# Interface mutations in a minibinder against dihydrofolate reductase

Target, Oscillospiraceae bacterium dihydrofolate reductase: MFTIIAAIGRSNELGKDGDLIWHLPSDMKFFRETTSGHTIIMGRKTFESLGRVLPNRHHVVLTHADESFFPEEVEVVHSFAEVYTKYRDVDEDVFIIGGGEIYRLFFSYAEKMYLTQVNEIHFNADTFFPEIDARNWDVRDLMKIDEDGHQAVIREYIRKK

Starting minibinder, 82 residues: SSEEEELARIKELLKEYAREAYERRGGKVESLSDFYDILYEALARLLAELAAGKSPEEQEKIKKQVRRARTEKFPEIMEMLQ

Modelled complex:
Amino acid sequence: MFTIIAAIGRSNELGKDGDLIWHLPSDMKFFRETTSGHTIIMGRKTFESLGRVLPNRHHVVLTHADESFFPEEVEVVHSFAEVYTKYRDVDEDVFIIGGGEIYRLFFSYAEKMYLTQVNEIHFNADTFFPEIDARNWDVRDLMKIDEDGHQAVIREYIRKK
Amino acid sequence: SSEEEELARIKELLKEYAREAYERRGGKVESLSDFYDILYEALARLLAELAAGKSPEEQEKIKKQVRRARTEKFPEIMEMLQ
Repeated sequence: MFTIIAAIGRSNELGKDGDLIWHLPSDMKFFRETTSGHTIIMGRKTFESLGRVLPNRHHVVLTHADESFFPEEVEVVHSFAEVYTKYRDVDEDVFIIGGGEIYRLFFSYAEKMYLTQVNEIHFNADTFFPEIDARNWDVRDLMKIDEDGHQAVIREYIRKK
Repeated sequence: SSEEEELARIKELLKEYAREAYERRGGKVESLSDFYDILYEALARLLAELAAGKSPEEQEKIKKQVRRARTEKFPEIMEMLQ
């Protein structure tokens, strides 16, 4: 089951120049705990931003780059069709962790999303999360965050039908 | 030479090519993006030189050796460029 995990601003802002705009400690903790023990699928720039291979997770990088550019423990895939076919029938969460191109590729196939809604607008963002039609999703609040003058809500979205 | 001796040679070449790429960029790493640009330049050069004139089978073996060298040498290269 493909599950998106992302943090977004009030205008669906994701980031600028491949960097995450939103750095909230409780959101980072939620990410680490929620994805631990699971497969995480990402683009090359998102892998680079992790700074290292995270423990207790299977990393999958969707990229045109040669697999020798990545550690041996990282699975490298070169097309959406390849990664979709391999992981579509896995009977647990397979997390989609970004960036923007990866979110767009997987959005129509995700059965569930964990979205951290940050109550801020970032006017300089160049990367945006897809438009969400609320009629297609059952939504519940999981956790409220109020840290360092920033407010956010982590929400679970489950696709209807 | 043995596969282990060849791997050791490839690791040293990767480190040398990373140092040379670092120097060509002014001897500065200001971000993770800069670090990865240097690493990828070194890896691309190494693959190109080792794979030149090789059969597809030999090229596949070379890619596996380079990947292993990248994996095992990454902490040392990161330390060298910080």

The binder's second and third helices met the target at Arg44 and Glu48, and along an acidic stretch from Asp66 to Val74 with Phe69 at its centre. All structures and effects here came from prediction and may not reflect real binding. Each mutation was made in the best binder so far, called the reference.

## 1. Arg67→Lys

Binder Arg67 hydrogen-bonded to the backbone of target Glu67, Phe70, Pro71 and Val74. The predicted call on Arg67→Lys was much worse. No reliable pose emerged; lysine kept the charge but probably could not bridge as many carbonyls as arginine's guanidinium group.

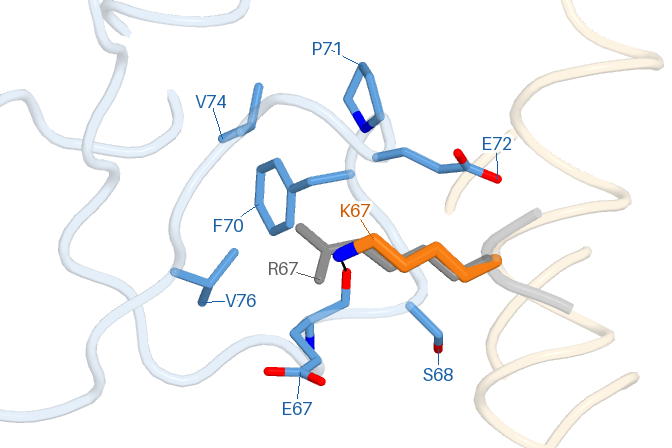
Arg67→Lys near target Glu67, Phe70 and Pro71, with the old side chain gray, the new orange and target residues blue. Here and below, any dashes link polar atoms that lie close in one sampled model; a bond that most other predictions lack is treated as absent in the text.

## 2. Glu60→Met and Arg70→Glu

Binder Glu60 lay near the like-charged target Glu67, while Arg70 hydrogen-bonded to target Phe69's backbone and packed against Phe69 through Pro71. This mutant's predicted binding greatly underperformed the reference. Its placement was uncertain. Glutamate cannot donate that hydrogen bond, although the mutations were not separated.

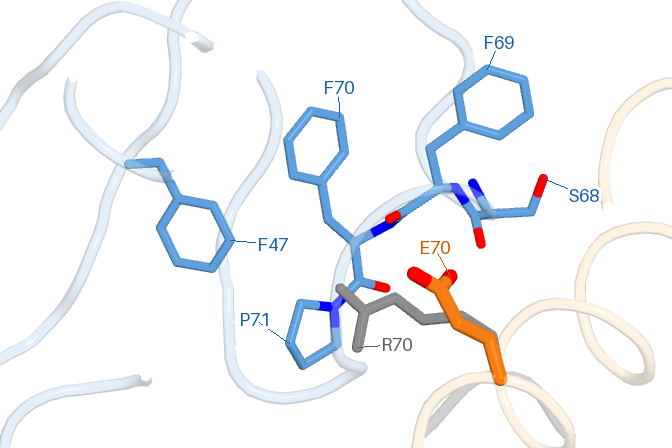
Arg70→Glu, overlaid on the reference pose, near target Phe69 and Pro71.

## 3. Leu43→Ile and Thr71→Lys

Binder Leu43 rested on target Phe69; Thr71 touched target Pro71 and hydrogen-bonded to Glu72's backbone. With both replaced, binding was expected to decrease. The model found no dependable arrangement. Altered packing or the lost hydroxyl could have been responsible.

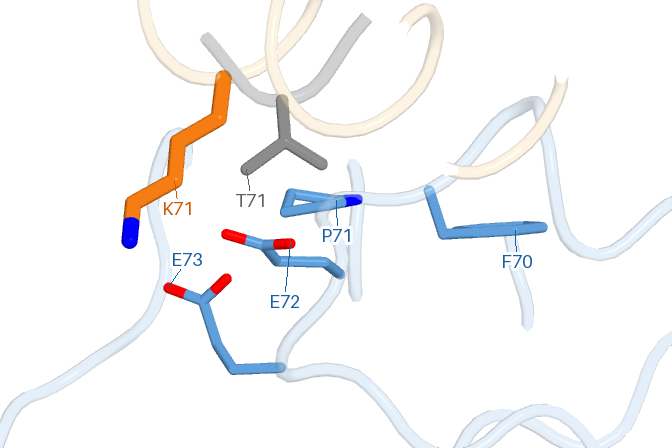
Thr71→Lys near target Pro71 and Glu72.

## 4. Tyr36→Trp and Leu43→Gln

Binder Tyr36 packed against target Glu48, and Leu43 against Phe69. The mutant was predicted to hold the target far less firmly. Docking was unresolved; tryptophan may have crowded the site, or polar glutamine may have suited the phenyl ring poorly.

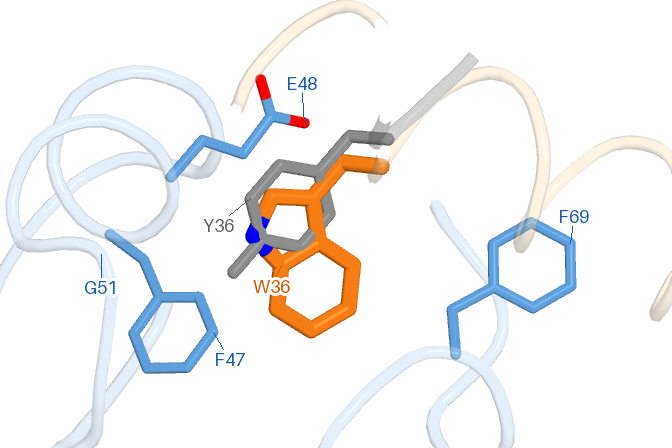
Tyr36→Trp, overlaid on the reference pose, near target Glu48 and Phe69.

## 5. Glu60→Lys

This mutation reversed the binder's negative charge beside target Glu67. Predicted affinity stood about level with the reference, which was retained. Lys60 made no lasting contact, suggesting that the original repulsion mattered little.

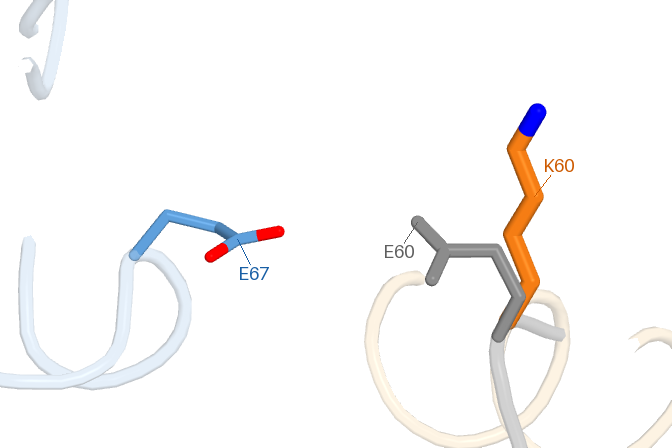
Glu60→Lys near target Glu67.

## 6. Tyr36→Ile and Arg70→Phe

Binder Tyr36 had touched target Glu48, and Arg70 had bonded to Phe69's backbone. The computed call on the pair was much worse. No trustworthy pose resulted. Both replacements lacked side-chain hydrogen-bond donors, but this mutant alone could not apportion the loss.

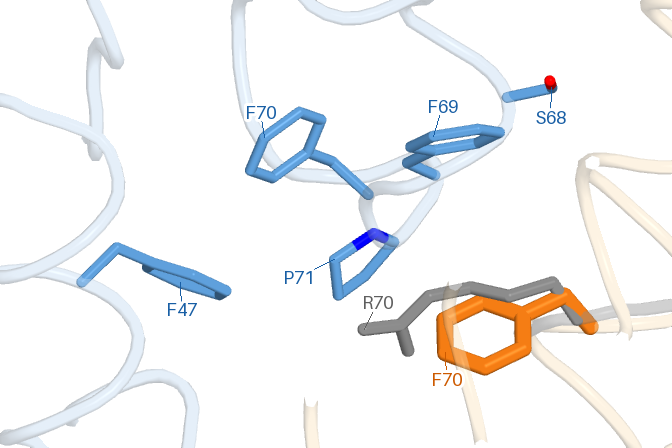
Arg70→Phe, overlaid on the reference pose, near target Phe69 and Pro71.

## 7. Arg67→Met

Besides bonding to backbone, binder Arg67 packed against target Glu67, Ser68 and Glu72. The methionine mutant's modelled binding fell far short of the reference. It could not be placed confidently. Together with the lysine result, this suggested that neither a long chain nor charge alone sufficed.

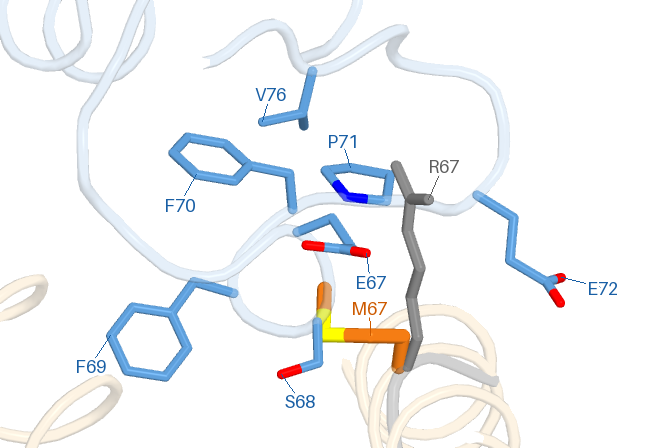
Arg67→Met, overlaid on the reference pose, near target Glu67, Ser68 and Glu72.

## 8. Leu43→Val and Thr71→Arg

Binder Leu43 contacted target Phe69, and Thr71 contacted Pro71 and Glu72. After these mutations, binding was expected to decrease sharply, and the pose was uncertain. As in mutant 3, a β-branched residue at 43 accompanied a long cation at 71, so either could have been unsuitable.

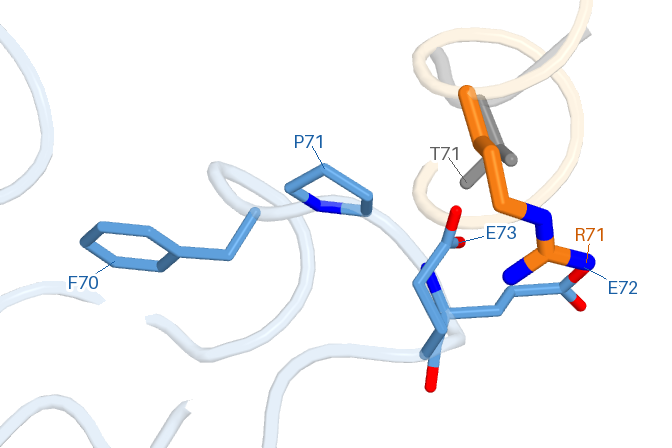
Thr71→Arg, overlaid on the reference pose, near target Pro71 and Glu72.

## 9. Arg70→Gln

Binder Arg70 lay along target Phe69, Phe70 and Pro71. With glutamine there, the binder held the target less firmly in the prediction. No convincing complex formed. Glutamine can donate hydrogen bonds, so arginine's reach or charge probably mattered too.

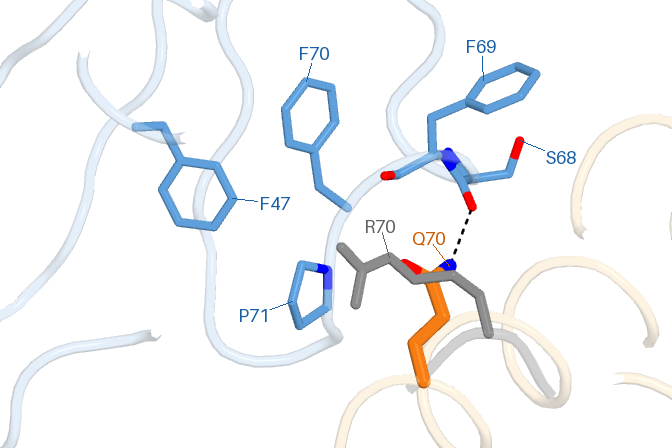
Arg70→Gln near target Phe69, Phe70 and Pro71.

## 10. Tyr40→Trp

Binder Tyr40 packed against target Arg44, Glu48 and Phe69, and hydrogen-bonded to Glu48. Computed affinity remained about level, and the reference was kept. Trp40 touched target Arg44, Ala65 and Phe69, its broader ring perhaps offsetting the lost bond.

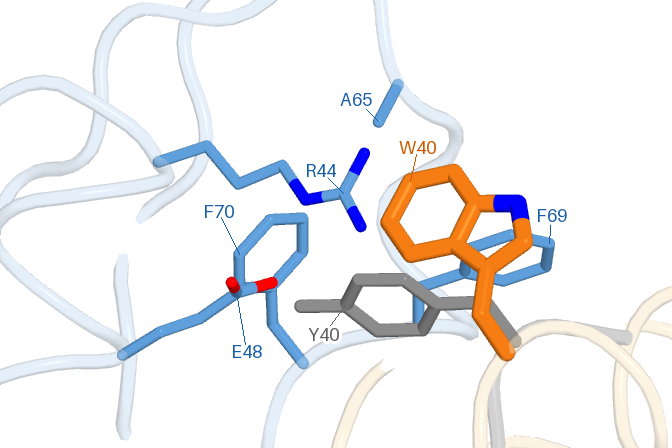
Tyr40→Trp near target Arg44, Glu48, Ala65 and Phe69.

## 11. Tyr36→Leu and Lys63→Ile

Binder Tyr36 leaned on target Glu48, while Lys63 formed a salt bridge with Asp66. The predicted call was much worse. The complex was poorly defined. Isoleucine could not preserve the salt bridge, a plausible cause, though leucine's effect was not isolated.

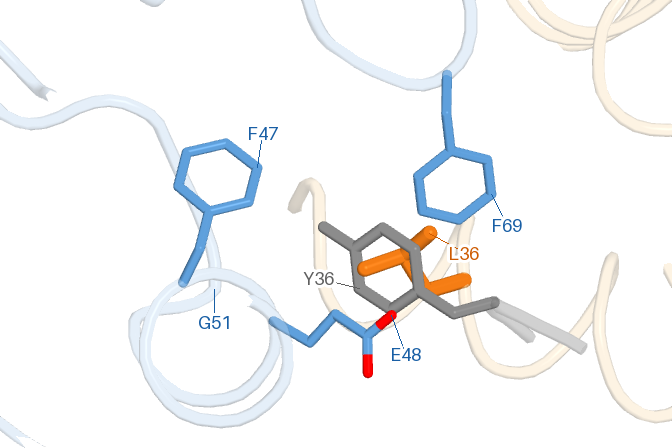
Tyr36→Leu near target Glu48 and Phe69.

## 12. Tyr36→Ile

Binder Tyr36, which touched only target Glu48, was replaced alone. This mutant's predicted binding far outperformed the reference, and it became the new reference.

Ile36 packed against target Lys45 and Glu48, and the pose shifted. Binder Ser33 gained contact with target Asp17 and a hydrogen bond to Lys45, while Arg67 lost its bonds to the Pro71 and Val74 backbone. The smaller side chain probably let helix 2 settle against more of the target. In hindsight, this implicated Arg70→Phe in mutant 6's loss.

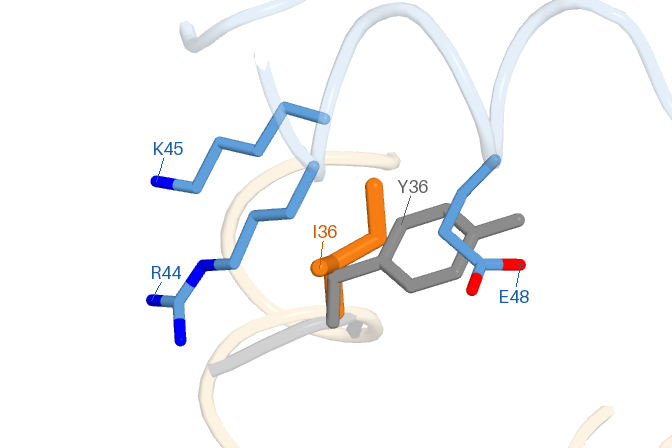
Tyr36→Ile, with the old binder overlaid on the new pose, near target Lys45 and Glu48.

## 13. Ser33→Met

Binder Ser33 touched target Asp17, shared a backbone hydrogen bond with it, and also bonded to Lys45. With methionine, binding was expected to decrease greatly. Met33 packed against target Gly18 and Lys45 without either bond, and binder Ile36 and Val66 lost contact with target Lys45 and Phe69, respectively. The added bulk likely displaced the helix.

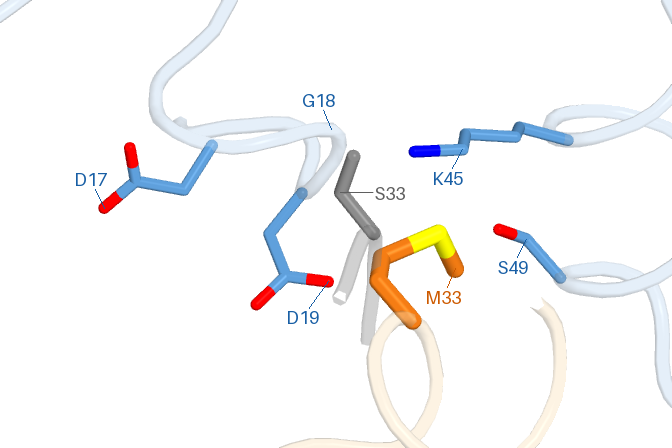
Ser33→Met near target Asp17, Gly18 and Lys45.

## 14. Ala44→Arg and Glu60→Lys

Binder Ala44 touched target Phe69; Glu60 now had no stable contact. The mutant was predicted to hold the target more firmly and became the reference.

Binder Arg44 lay near the like-charged target Arg44, Lys60 touched nothing consistently, and binder Ser33 lost its packing against target Asp17. These contacts did not explain the gain. Glu60→Lys had been neutral alone, hinting at the arginine, but that test preceded the pose shift.

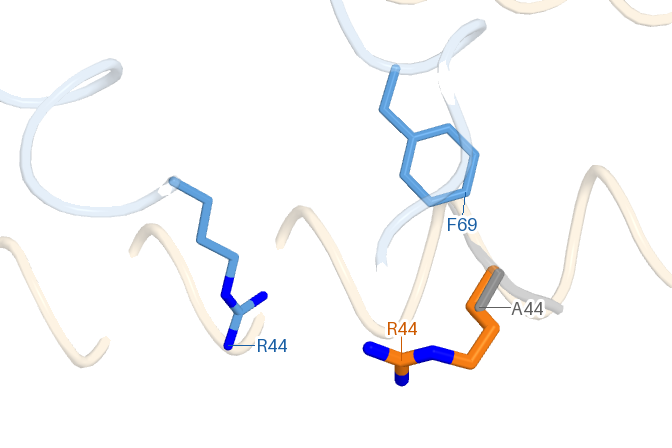
Ala44→Arg near target Arg44 and Phe69.

## 15. Val66→Gln and Arg67→Tyr

Binder Val66 packed against target Phe69, while Arg67 bonded to the Glu67 and Phe70 backbone and formed a salt bridge with Glu72. Predicted affinity stood far below the reference. No credible pose was found; losing either the nonpolar contact or arginine's network could have accounted for this.

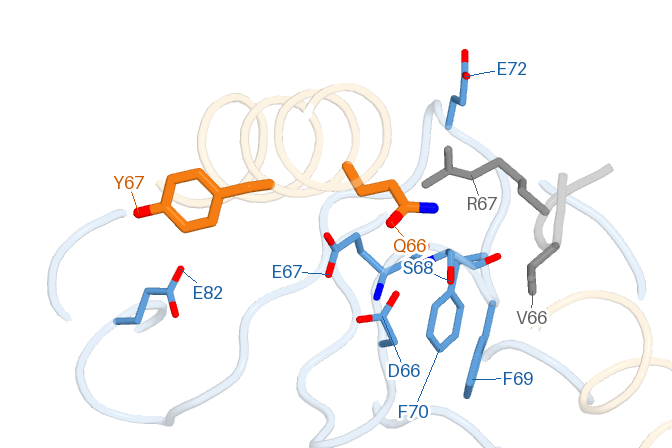
Val66→Gln and Arg67→Tyr, overlaid on the reference pose, near target Phe69 and Glu72.

## 16. Arg44→Leu and Arg67→Gly

Binder Arg44 sat near target Arg44, and Arg67 engaged the target's Glu67–Glu72 stretch. The computed call was much worse, with no settled pose. Glycine removed the side-chain network and tends to weaken helices, making it the likelier, though unproven, cause.

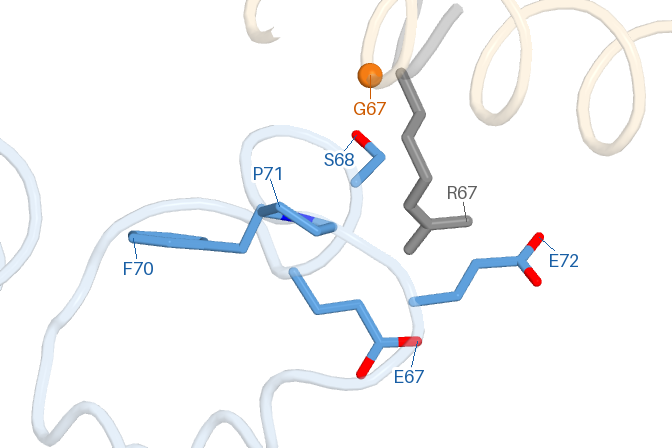
Arg67→Gly near target Glu67, Phe70 and Glu72.

## 17. Asp34→Glu and Met78→Lys

Neither binder Asp34 nor Met78 contacted the target steadily. The mutant's predicted binding outperformed the reference, and both mutations were kept.

The new residues also stayed off the target, but binder Ser31 and Leu32 gained packing against target Asp17 and Asp19, respectively, and Ser33 bonded backbone to backbone with Asp17. Glutamate favors helices more than aspartate and may have steadied the start of helix 2, although neither mutation was tested alone.

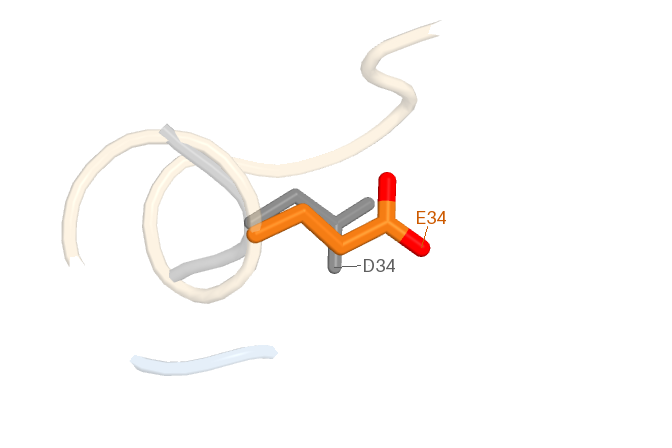
Asp34→Glu, with no target residue close enough to draw.

## The final design

Mutant 17 was the best overall, carrying Asp34→Glu, Tyr36→Ile, Ala44→Arg, Glu60→Lys and Met78→Lys. It had a confidently modelled interface and was predicted to bind far better than the start.

Final sequence: SSEEEELARIKELLKEYAREAYERRGGKVESLSEFIDILYEALRRLLAELAAGKSPEEQKKIKKQVRRARTEKFPEIKEMLQ

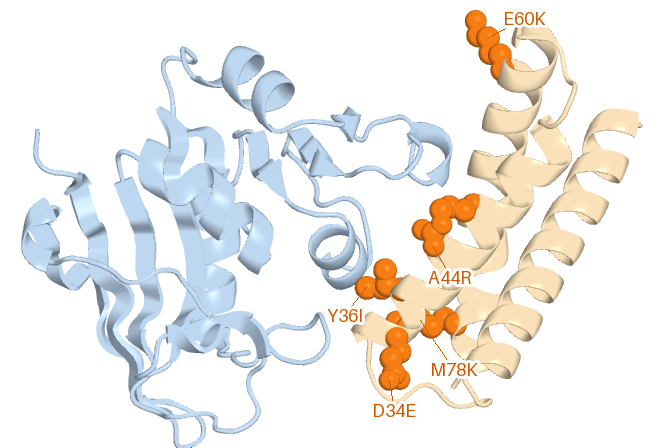
The final complex, with the target pale blue, the binder pale orange and the mutated side chains as orange spheres.

## What the target wants

The predictions favored arginine at binder positions 67 and 70, donating hydrogen bonds to the target backbone around Phe69; every mutant replacing either fared worse. Binder Tyr40, Leu43, Leu47 and Val66 surrounded target Phe69 with aromatic and aliphatic surface, and position 40 also tolerated tryptophan.

At the other end, the predictions favored compact isoleucine at binder position 36, against target Lys45 and Glu48, and small, polar serine at 33, beside Asp17. Salt bridges completed the final interface: binder Asp37 with target Arg44 and Lys45, binder Lys63 with Asp66 and Glu67, and binder Arg70 with Glu48.

The clearest changes to avoid were replacing Arg67, even with lysine, replacing Arg70, and adding bulk at 33. Mutating Leu43, Lys63, Val66 or Thr71 also appeared risky, although that evidence came only from paired mutations.